# Side-chain changes in a minibinder against Cu-Zn superoxide dismutase

Target, a eukaryotic Cu-Zn superoxide dismutase: MSFPIRATCSISPKGKPCGGGEEQAPGCTGVVTFVQESEDKCVITWDLKGCGKAGLHGFHIHEKADFSNGCMSAGPHWNPHGKNHGAPSDEDRHAGDMGNITVDENGESKGSLTDHLIKIFGEFTVVGRSVMVHADEDDLGKGDHSEPGTNGKTSLTTGNAGARIGCGEIILMQSKI

Starting binder: QMSAMERLRKEILKYMEEVGQPWVWQWLPDLDYMKTVEELEALLKILKEYLAEEKAKEEKKKKQ

Folding the sequences together gives this model.
């Protein structure tokens, strides 16, 4: 395998409301790029706007790049190893768990992260899957698990990050054509 | 007594409980945000289609 390998993802709301997310961030758009620098090092960089309220927003890879019903049809978090939802630094995490991005007062976010589980090559490649931006903060699996009902248990499945406000397909970049 | 919206939300929630797989709960926040019968019907369709796909994967594995 010859590194670096690159992939790109164009984020948008993909049309109709994404579980109410269109009302919160109707213009969540931008680009996410992936640079696989080695087998266990992927640098992910984003430049997004229209992300809604200032603060932390959940940021994940979802299983499918199916936008036939906006971001709703993109499926669950990419979780090929059958883990719980967690922070990127946790051993018990979905492979798609990228934590939070920081959105400023203008609804914009620029940043990068480095991850050891996300790969754009091989059997567990995220190429052909989707990036998802959420309306609310991902609690990183640290919600109050003692609560009955949704919030305690959904901490370990979704991080309680709320509606899906933007998404796009991860596409392998080519050197020509 | 209950509106069409309330009945459909309860139907979807009951369906999600019957599926009982961790992945299904990733749509629970979307259920809470939805404001139209059309949105709720689309969600139920998505859940049924995804479950069918998961069952098909299991059948292929068993036949290998």
């Amino acid at each position: 395998m010859s590194f670096p390998i690159r992939a790109t993802c164009s984020i948008s709301p993909k049309g109709k409301p994404c579980g109410g997310g269109e009302e919160q961030a109707p213009g969540c758009t931008g680009v996410v790029t992936f640079v696989q620098e080695s087998e266990d090092k992927c640098v992910i960089t984003w430049d997004l706007k229209g992300c809604g309220k200032a603060g932390l927003h959940g940021f994940h890879i979802h299983e499918k790049a199916d936008f036939s019903n906006g971001c709703m049809s993109a499926g669950p978090h990419w979780n090929p190893h059958g883990k719980n939802h967690g922070a990127p630094s946790d051993e018990d995490r979905h492979a798609g768990d990228m934590g939070n991005i920081t959105v400023d007062e203008n609804g914009e976010s620029k940043g990068s992260l480095t991850d050891h589980l996300i790969k754009i090559f091989g059997e567990f490649t995220v190429v052909g899957r989707s990036v998802m931006v959420h309306a609310d903060e991902d609690d990183l699996g640290k919600g109050d698990h003692s609560e009955p009902g949704t919030n305690g248990k959904t901490s370990l499945t979704t991080g309680n990050a709320g509606a899906r406000i933007g998404c796009g397909e991860i596409i392998l970049m080519q050197s020509k054509i | 007594q209950m509106s069409a919206m309330e009945r459909l939300r309860k139907e979807i929630l009951k369906y999600m409980e019957e599926v009982g797989q961790p992945w299904v709960w990733q749509w629970l926040p979307d259920l809470d945000y939805m404001k139209t019968v059309e949105e709720l019907e689309a969600l139920l369709k998505i859940l049924k289609e995804y479950l069918a796909e998961e069952k098909a994967k299991e059948e292929k594995k068993k036949k290998q």

All structures and binding effects here were predicted by computation, not measured in a laboratory.

## Trial 1: Y50K

The predicted effect of Y50K on binding, judged against the starting template, was a reduction. Tyr50, in the binder's third helix, had hydrogen-bonded to the target's Glu63 and rested against Lys64 and Pro76. The variant could not be placed reliably. Lysine might have paired with Glu63, but the site probably preferred a broad ring with a hydroxyl.

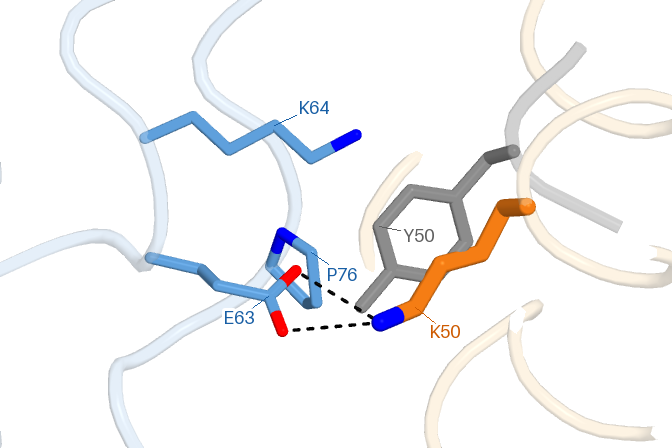
Y50K beside target Glu63, Lys64 and Pro76, with the old side chain gray, the new one orange and target residues blue. Each close-up shows one of several predicted models, with close polar atoms joined by dashes; the text follows the consensus of the predictions, so the two can differ.

## Trial 2: M34F/L43Y

With M34F/L43Y applied, predicted binding went down sharply. Binder Met34, in a loop, and Leu43, in the third helix, had both touched the target's Met72. No dependable bound structure emerged. The aromatic rings may have crowded that methionine, though neither change could be blamed individually.

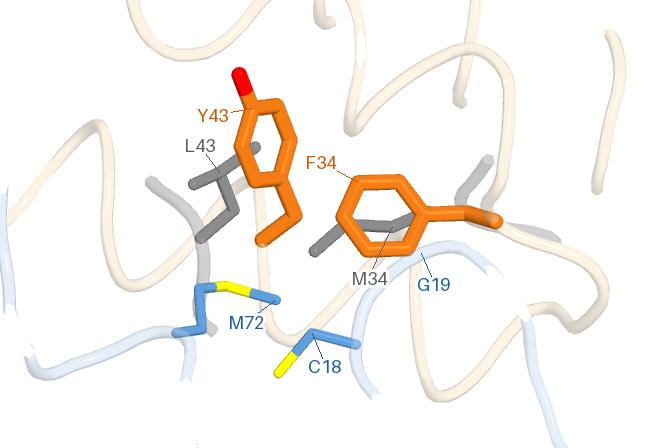
M34F/L43Y near target Cys18, Gly19 and Met72.

## Trial 3: A42I

A42I was expected to improve binding, and it became part of the template. Ala42, in the third helix, had scarcely reached the target's Asn69, whereas isoleucine settled against it. The larger side chain probably filled spare room, as even a polar residue like asparagine offers surface to lean on.

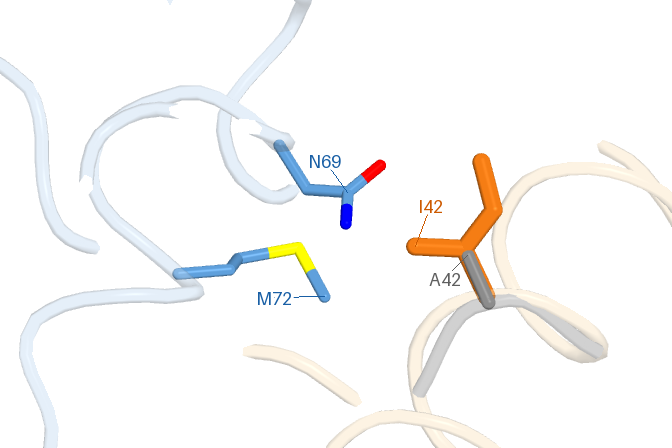
A42I near target Asn69 and Met72.

## Trial 4: Y33M/Y50E

Y33M/Y50E greatly weakened predicted binding and left the binder's placement uncertain. Tyr33, in the second helix, had hydrogen-bonded to target Asp136 and touched Gly19, Gln24, Gly162 and Ala163. Methionine lacks the hydroxyl for that bond, while Glu50 would put a negative charge near target Glu63. Trial 1 made position 50 a suspect, but the effects were not separated.

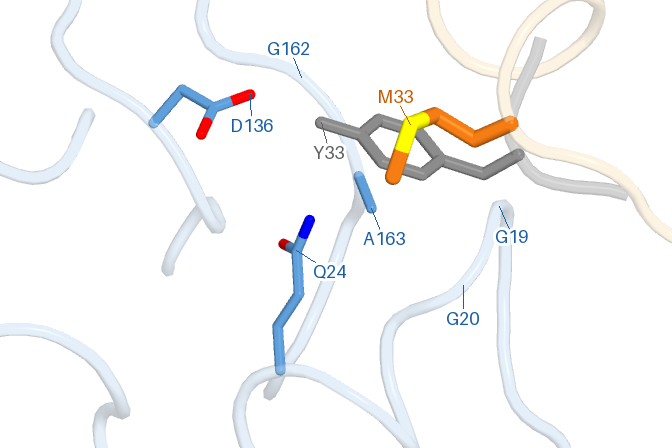
Y33M with target Gly19, Gln24, Asp136, Gly162 and Ala163.

## Trial 5: D30E

Relative to the template, D30E seemed to disfavor complex formation in the prediction. Both acids, in the second helix, touched target Met72 and formed a salt bridge with Arg164, so the contacts did not explain the loss. The shorter aspartate may simply have held its charge in place with less strain.

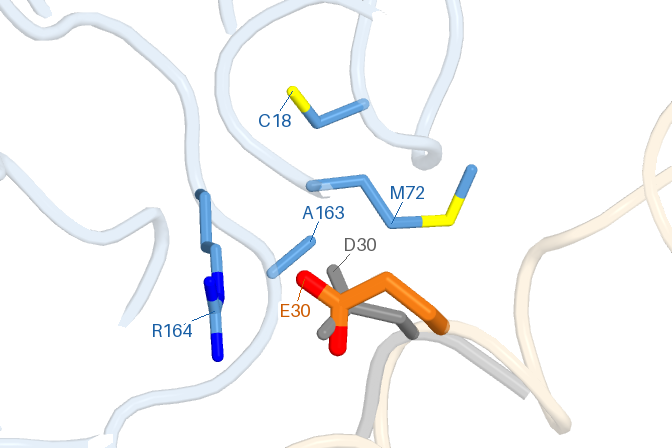
D30E beside target Met72 and Arg164.

## Trial 6: Q26H/P29D

The Q26H/P29D variant was modelled as binding more strongly than the template, and both changes were kept. In the second helix, His26 retained glutamine's contacts with target Pro76, His77 and Thr157 and its hydrogen bond to the His77 backbone. It lost the bond to Thr157 and the contact with Thr158, but its own backbone bonded to Arg164.

Pro29 had only touched target Gly162. Asp29 added hydrogen bonds to Thr158 and the backbone of Ala161 and Gly162, plausibly because a short carboxylate suits a loop's exposed polar groups. Elsewhere, binder Met34 reached target Gly19, and binder Trp27 lost touch with Arg164. The gain could be credited only to the pair.

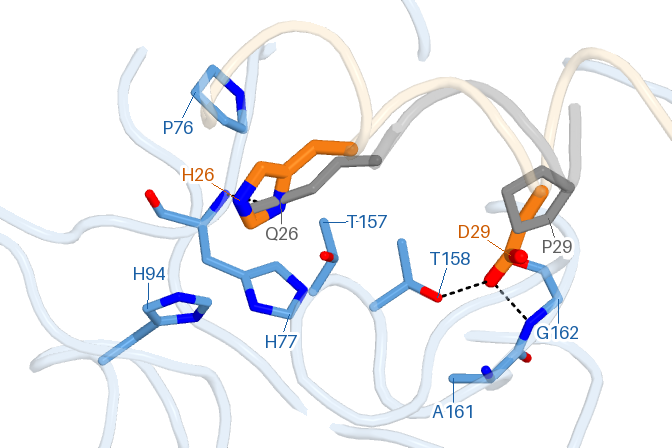
Q26H/P29D with target Pro76, His77, Thr157, Thr158, Ala161 and Gly162.

## Trial 7: E39F

The computed effect of E39F was a large reduction in binding. Glu39, in the third helix, had lain against the target's Pro17, and the variant had no trustworthy bound arrangement. A rigid, nonpolar ring was probably a poor match for this glycine-rich target loop.

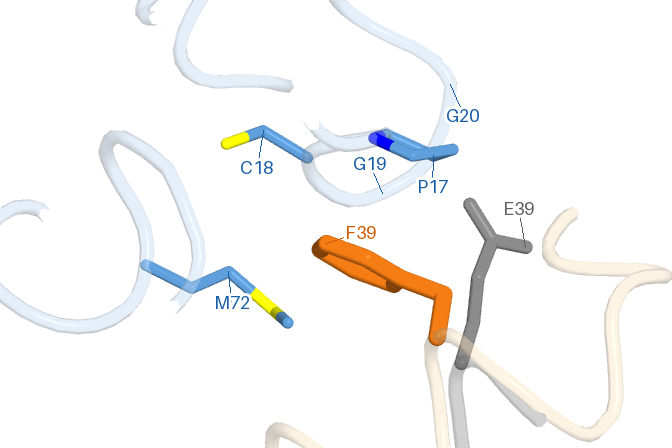
E39F laid onto the earlier design's pose, near target Pro17, Gly19 and Gly20.

## Trial 8: Y33A/M34I

With Y33A/M34I, predicted binding went up, and the pair entered the template. Ala33 touched only target Ala163, giving up tyrosine's wider contacts and its bond to Asp136. Ile34 kept methionine's contacts with Gly19 and Met72. Meanwhile, binder Asp29 gained contact with target Asn160, and binder Leu43 with Met72.

Less bulk at 33, or a stiffer side chain at 34, may have let the binder seat better. Either way, Tyr33 was dispensable here, which pointed further toward Y50E in trial 4.

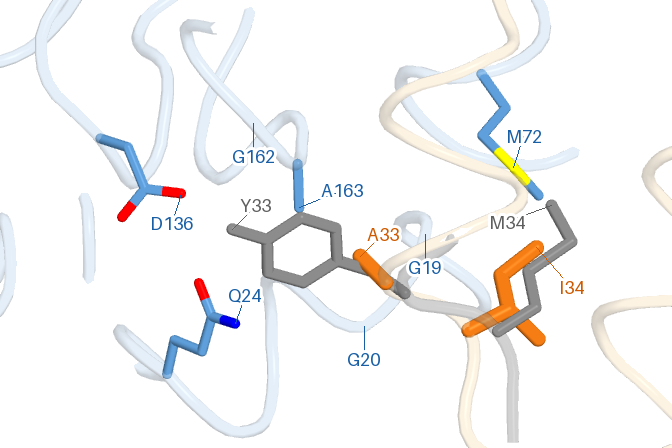
Y33A/M34I near target Gly19, Met72, Asp136 and Ala163.

## Trial 9: L28N/I46V

L28N/I46V was expected to leave binding about as it was, so the template stood. In the second helix, Asn28 kept leucine's contact with target Thr154 but lost Thr150. In the third, Val46 still touched Asn69 and Met72. Binder Ile34 slipped off Met72, and binder Glu53 came near the like-charged target Asp66, with little apparent net cost.

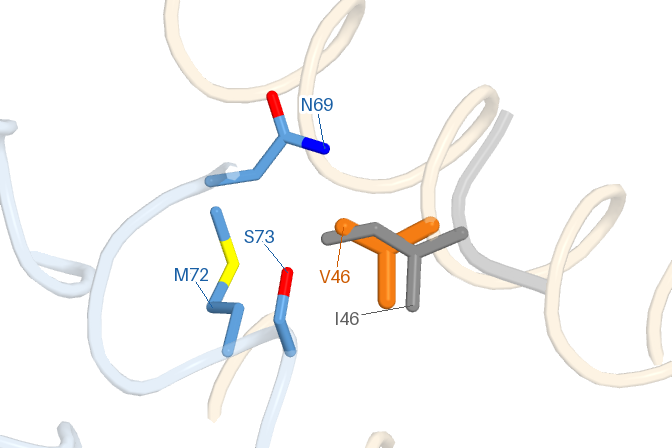
I46V near target Asn69, Met72 and Ser73.

## Trial 10: E39D/Y50T

E39D/Y50T weakened modelled binding severely. Template Glu39 had touched target Pro17 and hydrogen-bonded to the Gly20 backbone, while the shorter Asp39 only grazed Pro17 and Met72. Thr50 made no lasting contact with the target, probably being too short to span the gap that tyrosine had filled. A new salt bridge from binder Lys35 to target Glu23 did not compensate.

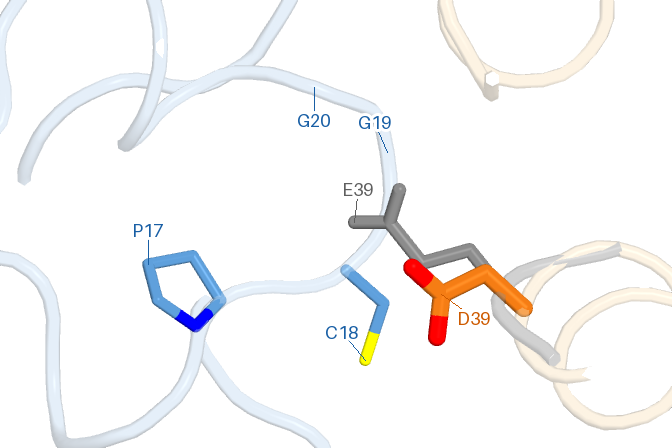
E39D near target Pro17, Gly19 and Gly20.

## Trial 11: E39D/I46V

Relative to the template, E39D/I46V seemed to leave predicted complex formation essentially unaffected, and it was not adopted. Asp39 again lost the bond to target Gly20, Val46 kept its contacts, and binder Glu53 again approached target Asp66. Since E39D was tolerated here, Y50T was the likely cause of the drop in trial 10.

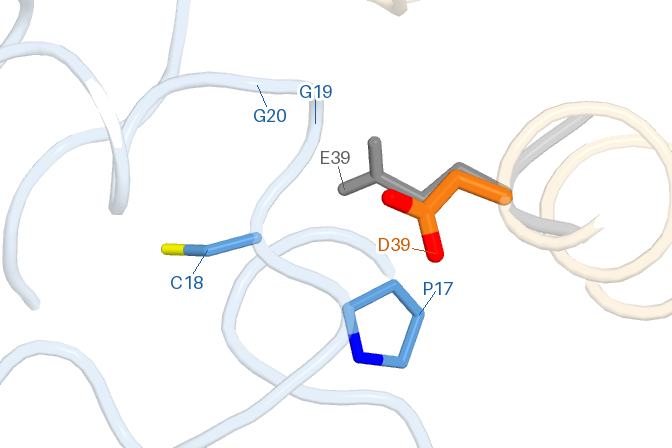
E39D beside target Pro17, Cys18, Gly19 and Gly20.

## Trial 12: P22Q

The P22Q variant's predicted binding was on par with that of the template, which stayed unchanged. Both residues, in the second helix, merely brushed target Thr157, suggesting a peripheral position. Binder Lys35 gained a salt bridge to target Glu23, and binder Glu39 a hydrogen bond to the Gly19 backbone, without clear benefit.

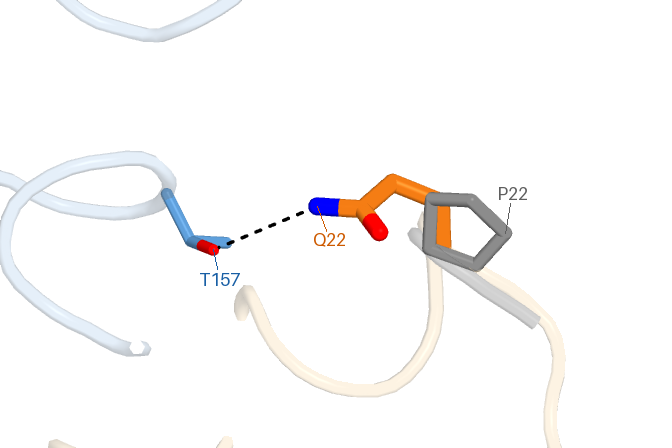
P22Q near target Thr157.

## Trial 13: D29Y/I34L

The predicted effect of D29Y/I34L was a steep reduction in binding. Tyr29 lay along target Thr158, Asn160, Ala161 and Gly162 and bonded to the Asn160 backbone, but lost aspartate's hydrogen bonds. Leu34 kept Met72 and lost Gly19. Binder Trp25 reached target Lys153, while binder Asp30 lost its close packing with Arg164. Disrupting the polar network around 29 was a plausible cause, though I34L may have contributed.

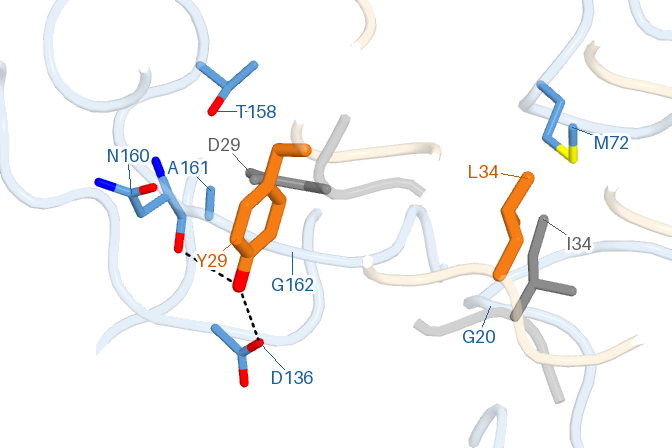
D29Y/I34L with target Met72, Thr158, Asn160, Ala161 and Gly162.

## Trial 14: I46V

With I46V alone, predicted binding stayed roughly flat, and the template kept isoleucine. Valine still reached target Asn69 and Met72, with binder Glu53 once more near target Asp66. Isoleucine's extra carbon apparently added little, which suggested that L28N and E39D had also been close to neutral in trials 9 and 11.

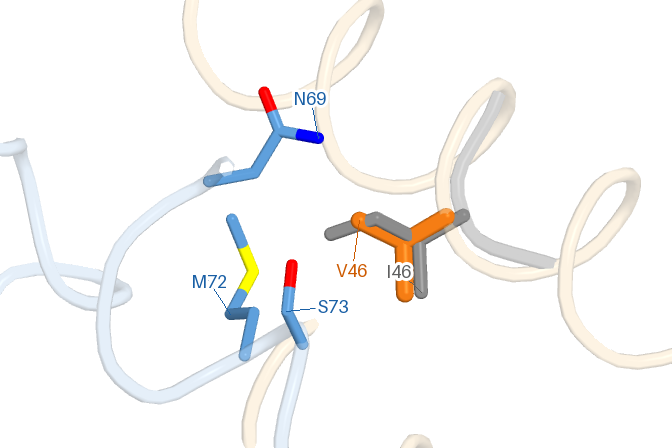
I46V beside target Asn69, Met72 and Ser73.

## Trial 15: W27L

W27L was expected to weaken binding drastically. Trp27, in the second helix, had hydrogen-bonded to the backbone of target Met72 and covered Gly75 and Pro76. The variant yielded no reliable complex. Leucine has neither the flat indole face nor its NH donor, and both probably mattered.

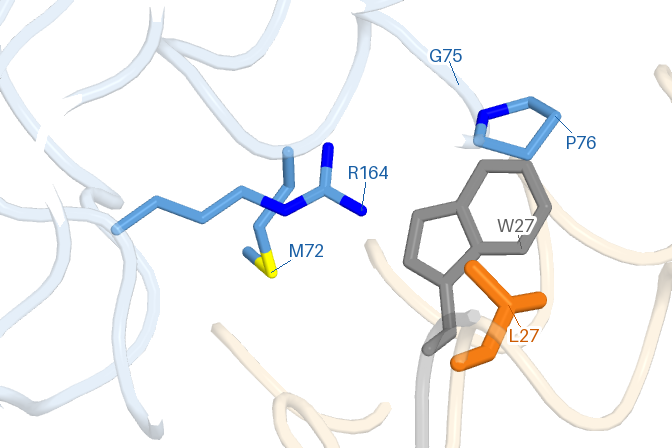
W27L near target Met72, Gly75, Pro76 and Arg164.

## What the predictions favor

The best design came from trial 8 and carried Q26H/P29D/Y33A/M34I/A42I. It had a confidently modelled interface and far better predicted binding than the starting binder.

Final binder: QMSAMERLRKEILKYMEEVGQPWVWHWLDDLDAIKTVEELEILLKILKEYLAEEKAKEEKKKKQ

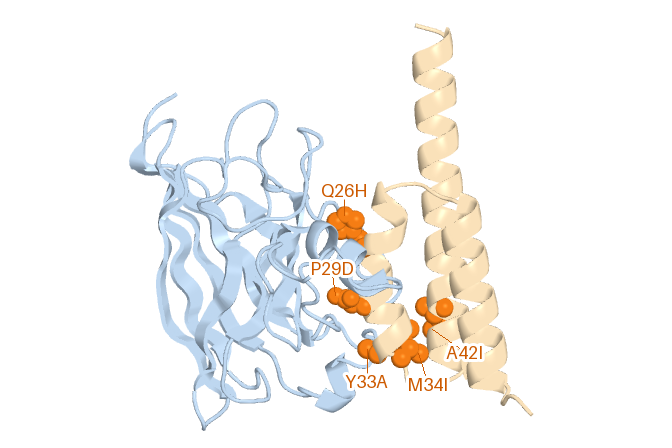
The whole final complex, with the target pale blue, the binder pale orange and side chains that differ from the start as orange spheres.

The predictions favored binder Trp27 and Tyr50 as aromatic anchors, each touching target Pro76 and making a hydrogen bond. Toward the target's Thr157 to Arg164 stretch, they favored His26 together with Asp29, plus the short Asp30 for the Arg164 salt bridge. Around target Asn69 and Met72, they favored aliphatic side chains at binder positions 34, 42, 43 and 46, with a small Ala33 accompanying Ile34.

Binder positions 22, 28 and 46 tolerated the changes tried, and 39 accepted either acid. The predictions argued against replacing either anchor, lengthening Asp30, placing phenylalanine at 39, or introducing the pairs M34F/L43Y and D29Y/I34L.